The target is LptB, the lipopolysaccharide export system ATP-binding protein from Pseudomonadota.

Target sequence: MLRVHELTRRFGRLTALDAVSFEVAEATIHGLIGPNGSGKTTFFNLATGFLAPNGGRVFWEGGDITGLPPHAISRLGIARTFQNTSNFANLTLRENLVMAARNRVRTGALARMLHLRPARDEEAEHGRIAEAILERFGMAGLADTVAADLPGGTQKILGVAIALATAPRLLMLDEPLAGLNPAEKVQLMEILRGIREEGLTLLLIEHDMKAIMQACDRITVLSYGTLLAEGTPAEISRDPATIKAYLGTEAA

Starting minibinder sequence: MLTPYQRAYLIFGQANVPSDNEEEREEIKETKRKYFLELGLTEEQFEEFYKANLEGKLSKYLGL

All structures and effects described here were computed, and none was measured in an experiment.

## Variant 1: K32V and S59K

K32V in helix 2 and S59K in helix 4 were together predicted to weaken binding. Binder K32 had rested against target F50, which the shorter valine hardly reached. K59 still lay against target N90 but lacked the serine's hydrogen bond. Either loss could have been responsible, and the starting sequence remained the working design.

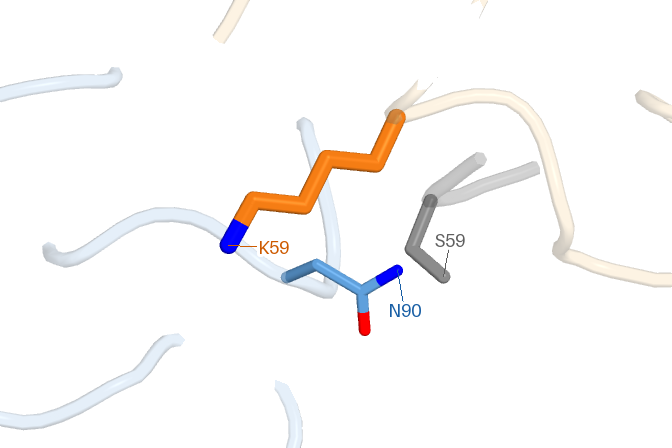
S59K beside target N90, with the old side chain in gray, the new one in orange and the target in blue. The close-ups each come from a single predicted structure, whose polar contacts are dashed; a bond that most other predictions lack is treated as absent in the text.

## Variant 2: N53F and L64M

With N53F in helix 3 and L64M at the C-terminus, predicted affinity increased greatly. The old residues had only grazed target N87 and M99, respectively. Now F53 packed against target N87, and M64 against target L91 and E95. Binder E23 also gained a salt bridge to target R9 and a hydrogen bond to the target G12 backbone. Neither edit could be credited alone, and both entered the working design.

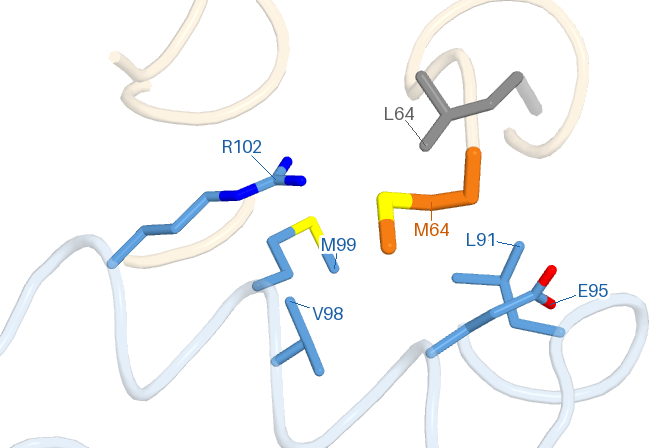
L64M with target L91, E95, V98, M99 and R102.

## Variant 3: T31L, Y35Q and F53H

The combination of T31L, Y35Q and F53H scored far below the working design and was dropped. In helix 2, T31 had hydrogen-bonded to the target F50 backbone while touching F50 and P70, and Y35 had leaned on target H71. Binder F53 had contacted target N87. Leucine lacks threonine's hydroxyl, a plausible cost, but the variant could not be placed reliably on the target, so its contacts were unknown.

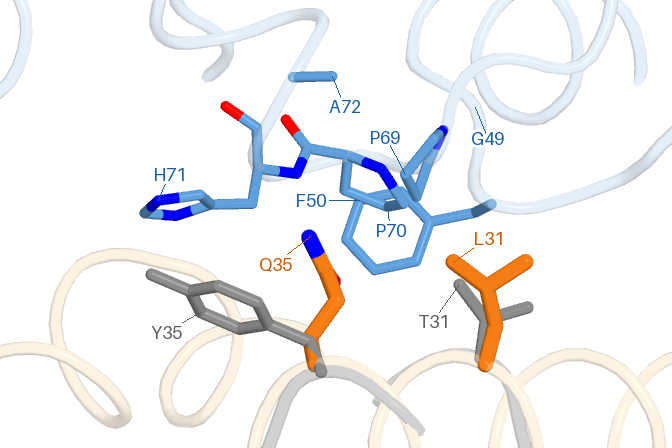
T31L and Y35Q with target G49, F50 and P69 through A72.

## Variant 4: Q6E, Y9F and G13N

Computed binding went up with Q6E, Y9F and G13N, all in helix 1, and all three were carried forward. Where glycine had offered no side chain, N13 packed against target F82 and hydrogen-bonded to target N87. F9 kept contact with target N87, F88 and M99, while position 6 let go of M99. Binder N16 and K57 gained hydrogen bonds, although F53 and M64 lost some packing. The asparagine was a plausible contributor, but its effect was not isolated.

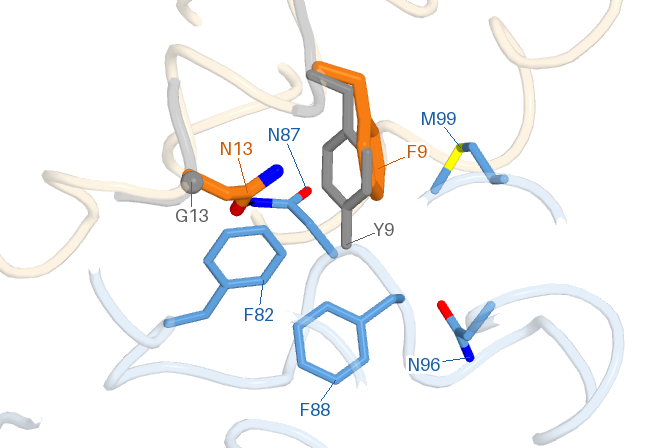
Y9F and G13N with target F82, N87, F88, N96 and M99.

## Variant 5: F9Y and S59A

F9Y paired with S59A was predicted to destabilize the complex, and neither edit was kept. The tyrosine lost contact with target F88, and alanine could not hydrogen-bond to target N90 as serine had. The recently gained hydrogen bonds from binder N16 to target Q83 and from binder K57 to target N87 also disappeared, so the cost may have been spread over several positions.

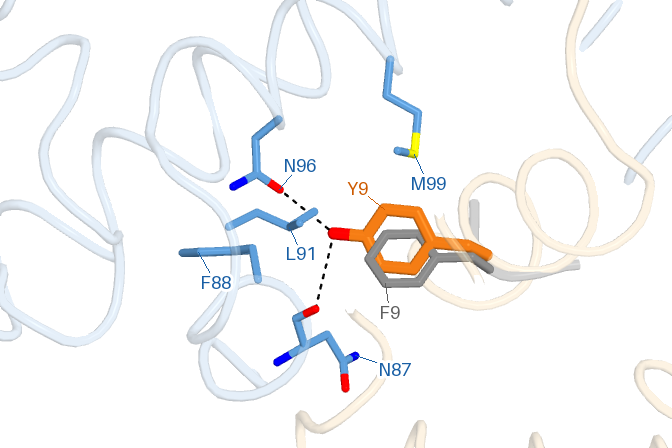
F9Y with target N87, F88, L91, N96 and M99.

## Variant 6: N13Q and F53Y

Predicted affinity decreased with N13Q and F53Y, leaving the working design as it was. The longer Q13 retained the contacts with target F82 and N87 and added a hydrogen bond to the target N84 backbone. Y53 kept its backbone hydrogen bond to target N87. Binder N16 lost its bond to the target Q83 backbone, but otherwise the contacts did little to explain the decline.

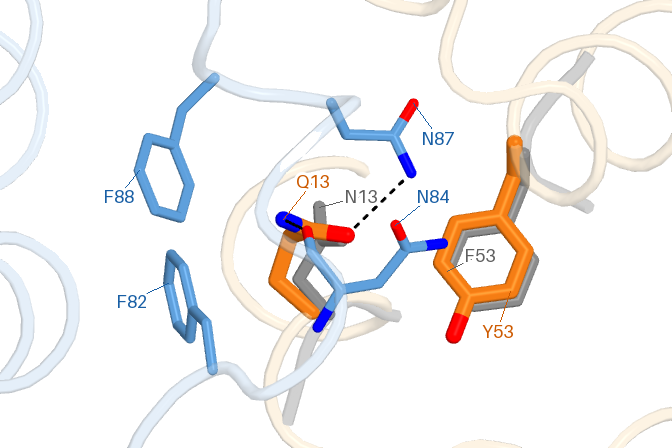
N13Q and F53Y with target F82, N84, N87 and F88.

## Variant 7: E24L, E27A and I28M

The helix 2 edits E24L, E27A and I28M were predicted to weaken binding greatly and were discarded. L24 still touched target F11 and L51 but gave up the glutamate's hydrogen bonds to target T42 and N45. A27 lost a salt bridge to target R9 and a hydrogen bond to the target A52 backbone, while M28 traded target F50 for N45. Removing both carboxylates probably left this partly polar surface short of partners.

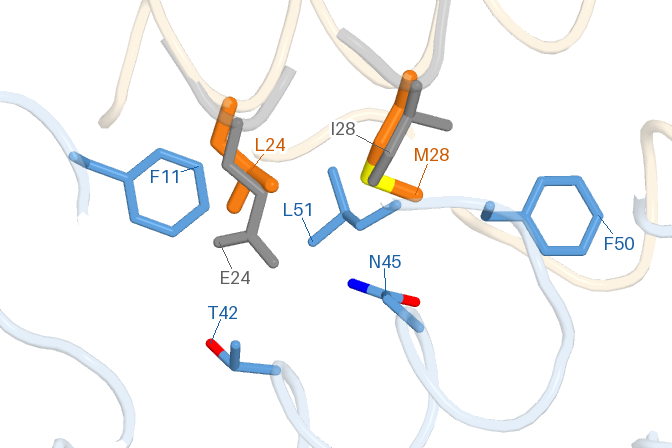
E24L and I28M with target F11, T42, N45, F50 and L51.

## Variant 8: K32L

On its own, K32L was predicted to stabilize the complex, and it joined the working design. Both lysine and leucine lay against target F50. Leucine probably suited the aromatic ring by offering an uncharged, nonpolar surface with more reach than the valine of variant 1. Contacts also shifted in helix 1, where F9 gained target F82 and N13 formed a backbone hydrogen bond with target Q83, while binder L10 and N16 lost some contacts.

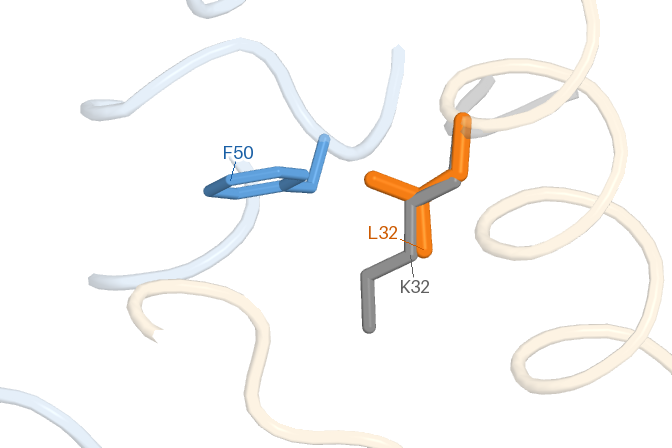
K32L beside target F50.

## Variant 9: N16Q and L58V

N16Q, in the loop after helix 1, and L58V, in helix 4, left computed binding about the same and were not adopted. Q16 lost a hydrogen bond to target Q83 but still packed against target T41 and Q83. Both positions kept their backbone hydrogen bonds, to target N45 and N87 respectively, which may explain why similar side chains were tolerated.

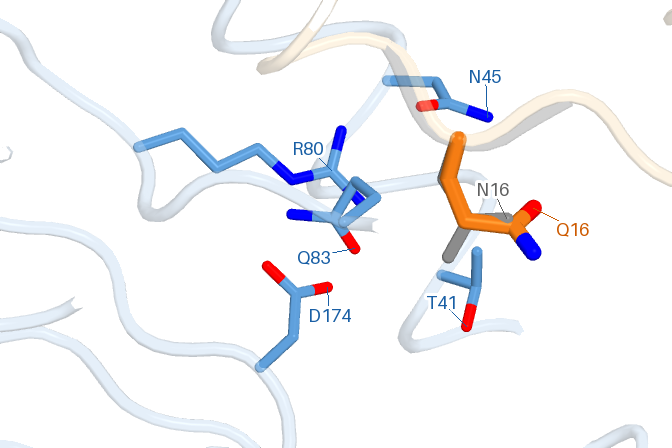
N16Q with target T41, N45, R80, Q83 and D174.

## Variant 10: L2E, R7D and I11F

Computed binding went down sharply with L2E, R7D and I11F, so the working design stood. Near the N-terminus, L2 had rested on target R102 and N103, whereas glutamate only brushed R102. In helix 1, the bulkier binder F11 kept target P70 and H71 but lost F50, and position 7 remained marginal. A new salt bridge from binder E6 to target R102 apparently failed to offset the lost packing.

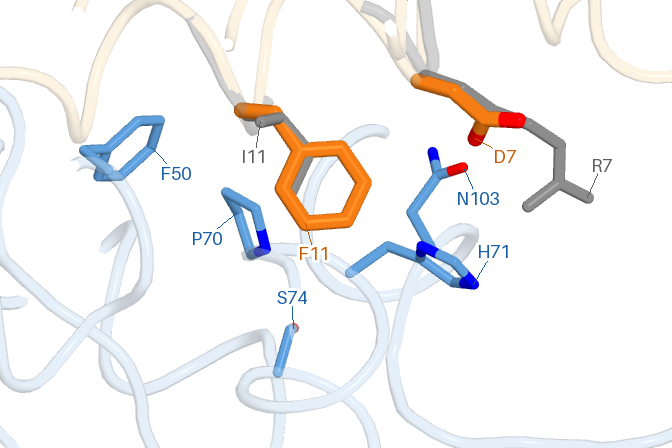
I11F and R7D with target F50, P70, H71, S74 and N103.

## Variant 11: N21G and E24V

The variant carrying N21G and E24V scored below the working design and was set aside. Glycine removed the contact between loop position 21 and target F11. V24 preserved packing against target F11 and L51 but lost the hydrogen bond to target N45. As in variant 7, this suggested that position 24 needs a polar tip, although neither variant tested it alone.

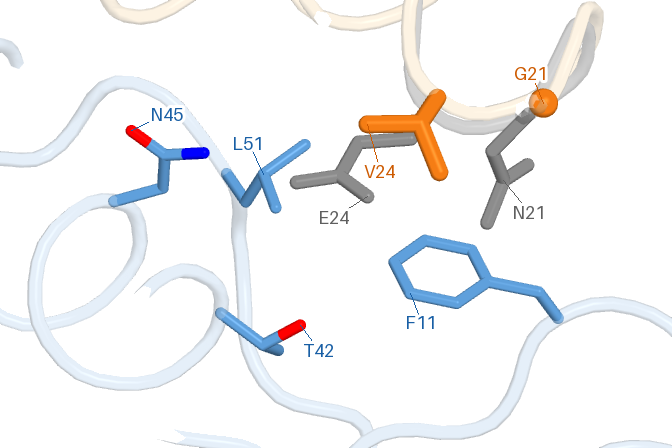
E24V and N21G with target F11, T42, N45 and L51.

## Variant 12: L2R

The single edit L2R caused a large decrease in predicted affinity and was not kept. Arginine contacted target R102 and N103 as leucine had, but its positive charge may have been unwelcome beside R102. Binder E6 gained a salt bridge to that target arginine, while binder Q14 and N16 lost packing against target F82 and Q83, respectively. Taken with variant 10, this suggested a preference for a nonpolar residue over either charge.

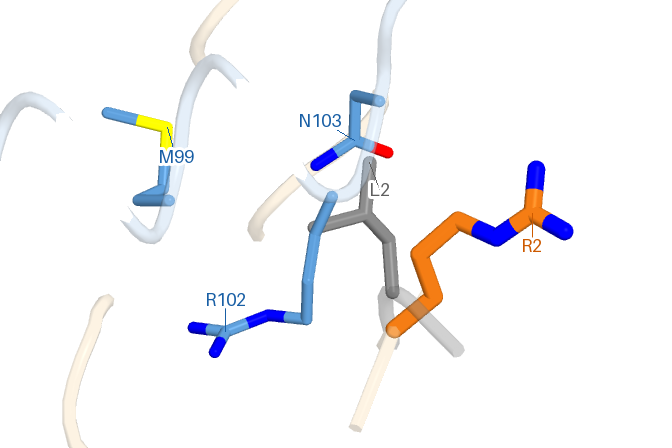
L2R with target M99, R102 and N103.

## Variant 13: F9Y and S59A

Repeated on the working design that now contained L32, F9Y and S59A made no clear difference to predicted affinity and were not retained. Y9 kept target F82 and exchanged its other packing for a hydrogen bond to the target N87 backbone. A59 again lost the bond to target N90. Unlike in variant 5, no contacts were lost elsewhere, so the pair's cost seemed to depend on its surroundings.

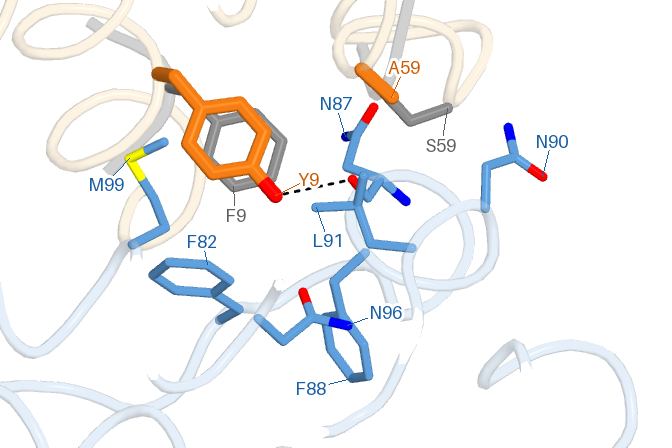
F9Y and S59A with target F82, N87, F88, N90 and M99.

## Variant 14: F9S

F9S scored about level with the working design, which kept its phenylalanine. The ring had touched target F82, N87, F88 and M99, whereas serine reached only F88. Other residues may have compensated, since binder L10 picked up target M99 and binder N13 and L62 both met target F88.

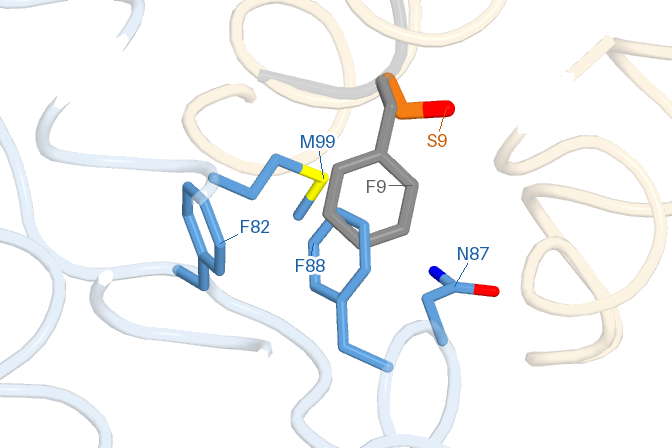
F9S with target F82, N87, F88 and M99.

## Variant 15: R7K

Computed binding was essentially unchanged by R7K in helix 1, and arginine stayed. R7 had only skimmed target N103, and lysine made no consistent contact. Little was apparently at stake in exchanging positive residues at the edge of the interface.

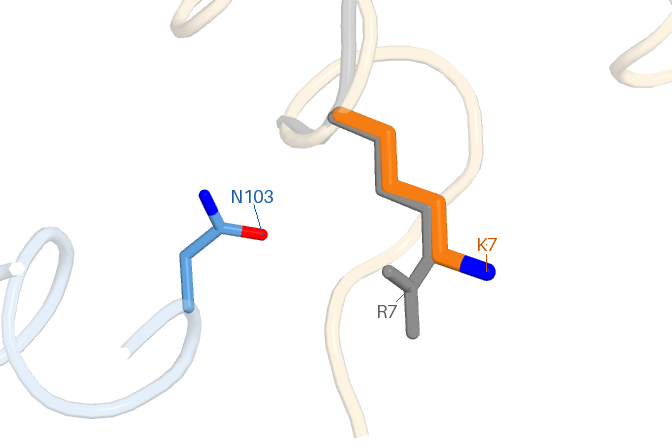
R7K near target N103.

## Variant 16: N13H and Q14D

Together, N13H and Q14D at the end of helix 1 were predicted to destabilize the complex severely and were rejected. H13 packed against target T81 and F82 but lost the hydrogen bonds to target Q83 and N87. The shorter D14 stayed against target F50 and R80, yet lost its hydrogen bonds with R80 and formed no salt bridge in return. Binder L2, L10 and I11 also lost contacts, suggesting that this polar pair had helped seat the helix.

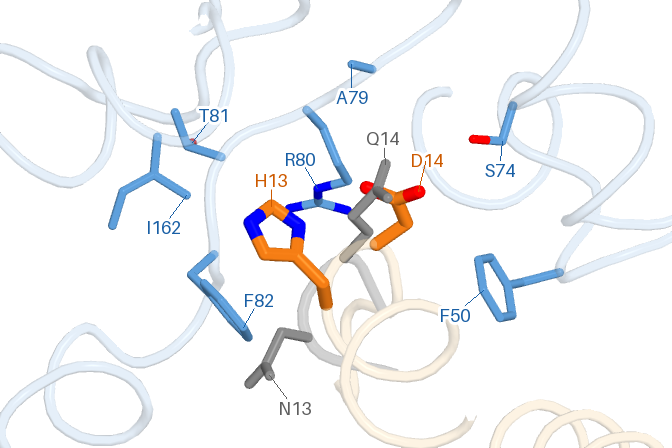
Q14D and N13H with target F50, S74, A79 through F82, and I162.

## Variant 17: E38D

E38D in helix 2 had little effect on predicted affinity and was not carried forward. Glutamate had scarcely reached target H71, and the shorter aspartate had no lasting contact, consistent with a peripheral position.

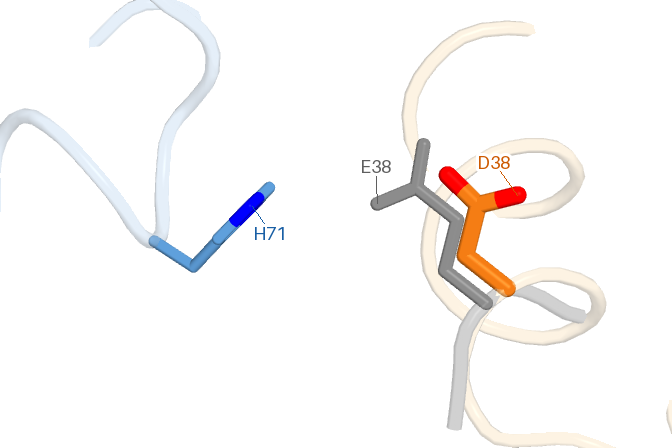
E38D near target H71.

## The resulting design

The best design overall was variant 8, which scored far above the starting sequence and had a confidently predicted interface. It carried Q6E, Y9F, G13N, K32L, N53F and L64M.

Final sequence: MLTPYERAFLIFNQANVPSDNEEEREEIKETLRKYFLELGLTEEQFEEFYKAFLEGKLSKYLGM

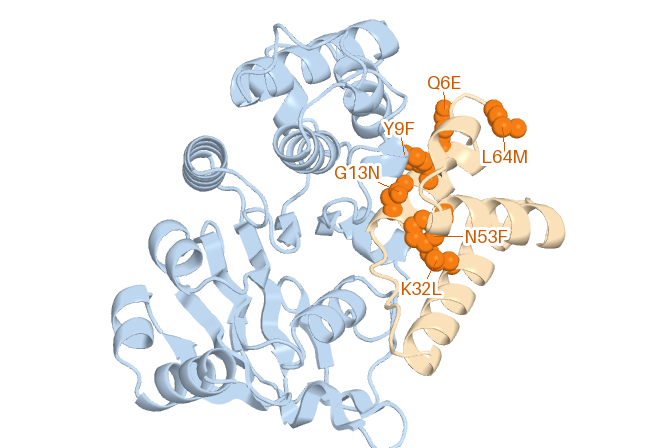
The whole final complex, with the target in pale blue, the binder in pale orange and side chains that differ from the start as orange spheres.

## What the predictions favored

Around target F50, the predictions favored aliphatic side chains of suitable reach: binder I11, I28 and especially L32, the only improvement traced to a single edit. Nearby, binder T31 supplied a hydrogen bond and Y35 covered target H71. Leucine was also preferred at binder position 2, against target R102 and N103.

Polar residues carried much of the remaining interface. The amides N13 and Q14 engaged target R80, F82, Q83 and N87, while the glutamates E23, E24 and E27 combined packing with salt bridges to target R9 or a hydrogen bond to target N45. Toward the C-terminus, the hydrophobic pair F53 and M64 brought the large predicted gain, although their initial packing did not all persist.

The changes to avoid were charge at binder position 2, nonpolar replacements for E24 and E27, and edits that removed the hydrogen bonds of N13, Q14 or T31. Apart from L2R, these warnings came from combined edits and remain inferences. Binder positions 7, 16, 38 and 58 tolerated conservative substitutions, and position 9 accepted even serine, but none of those changes was predicted to strengthen binding.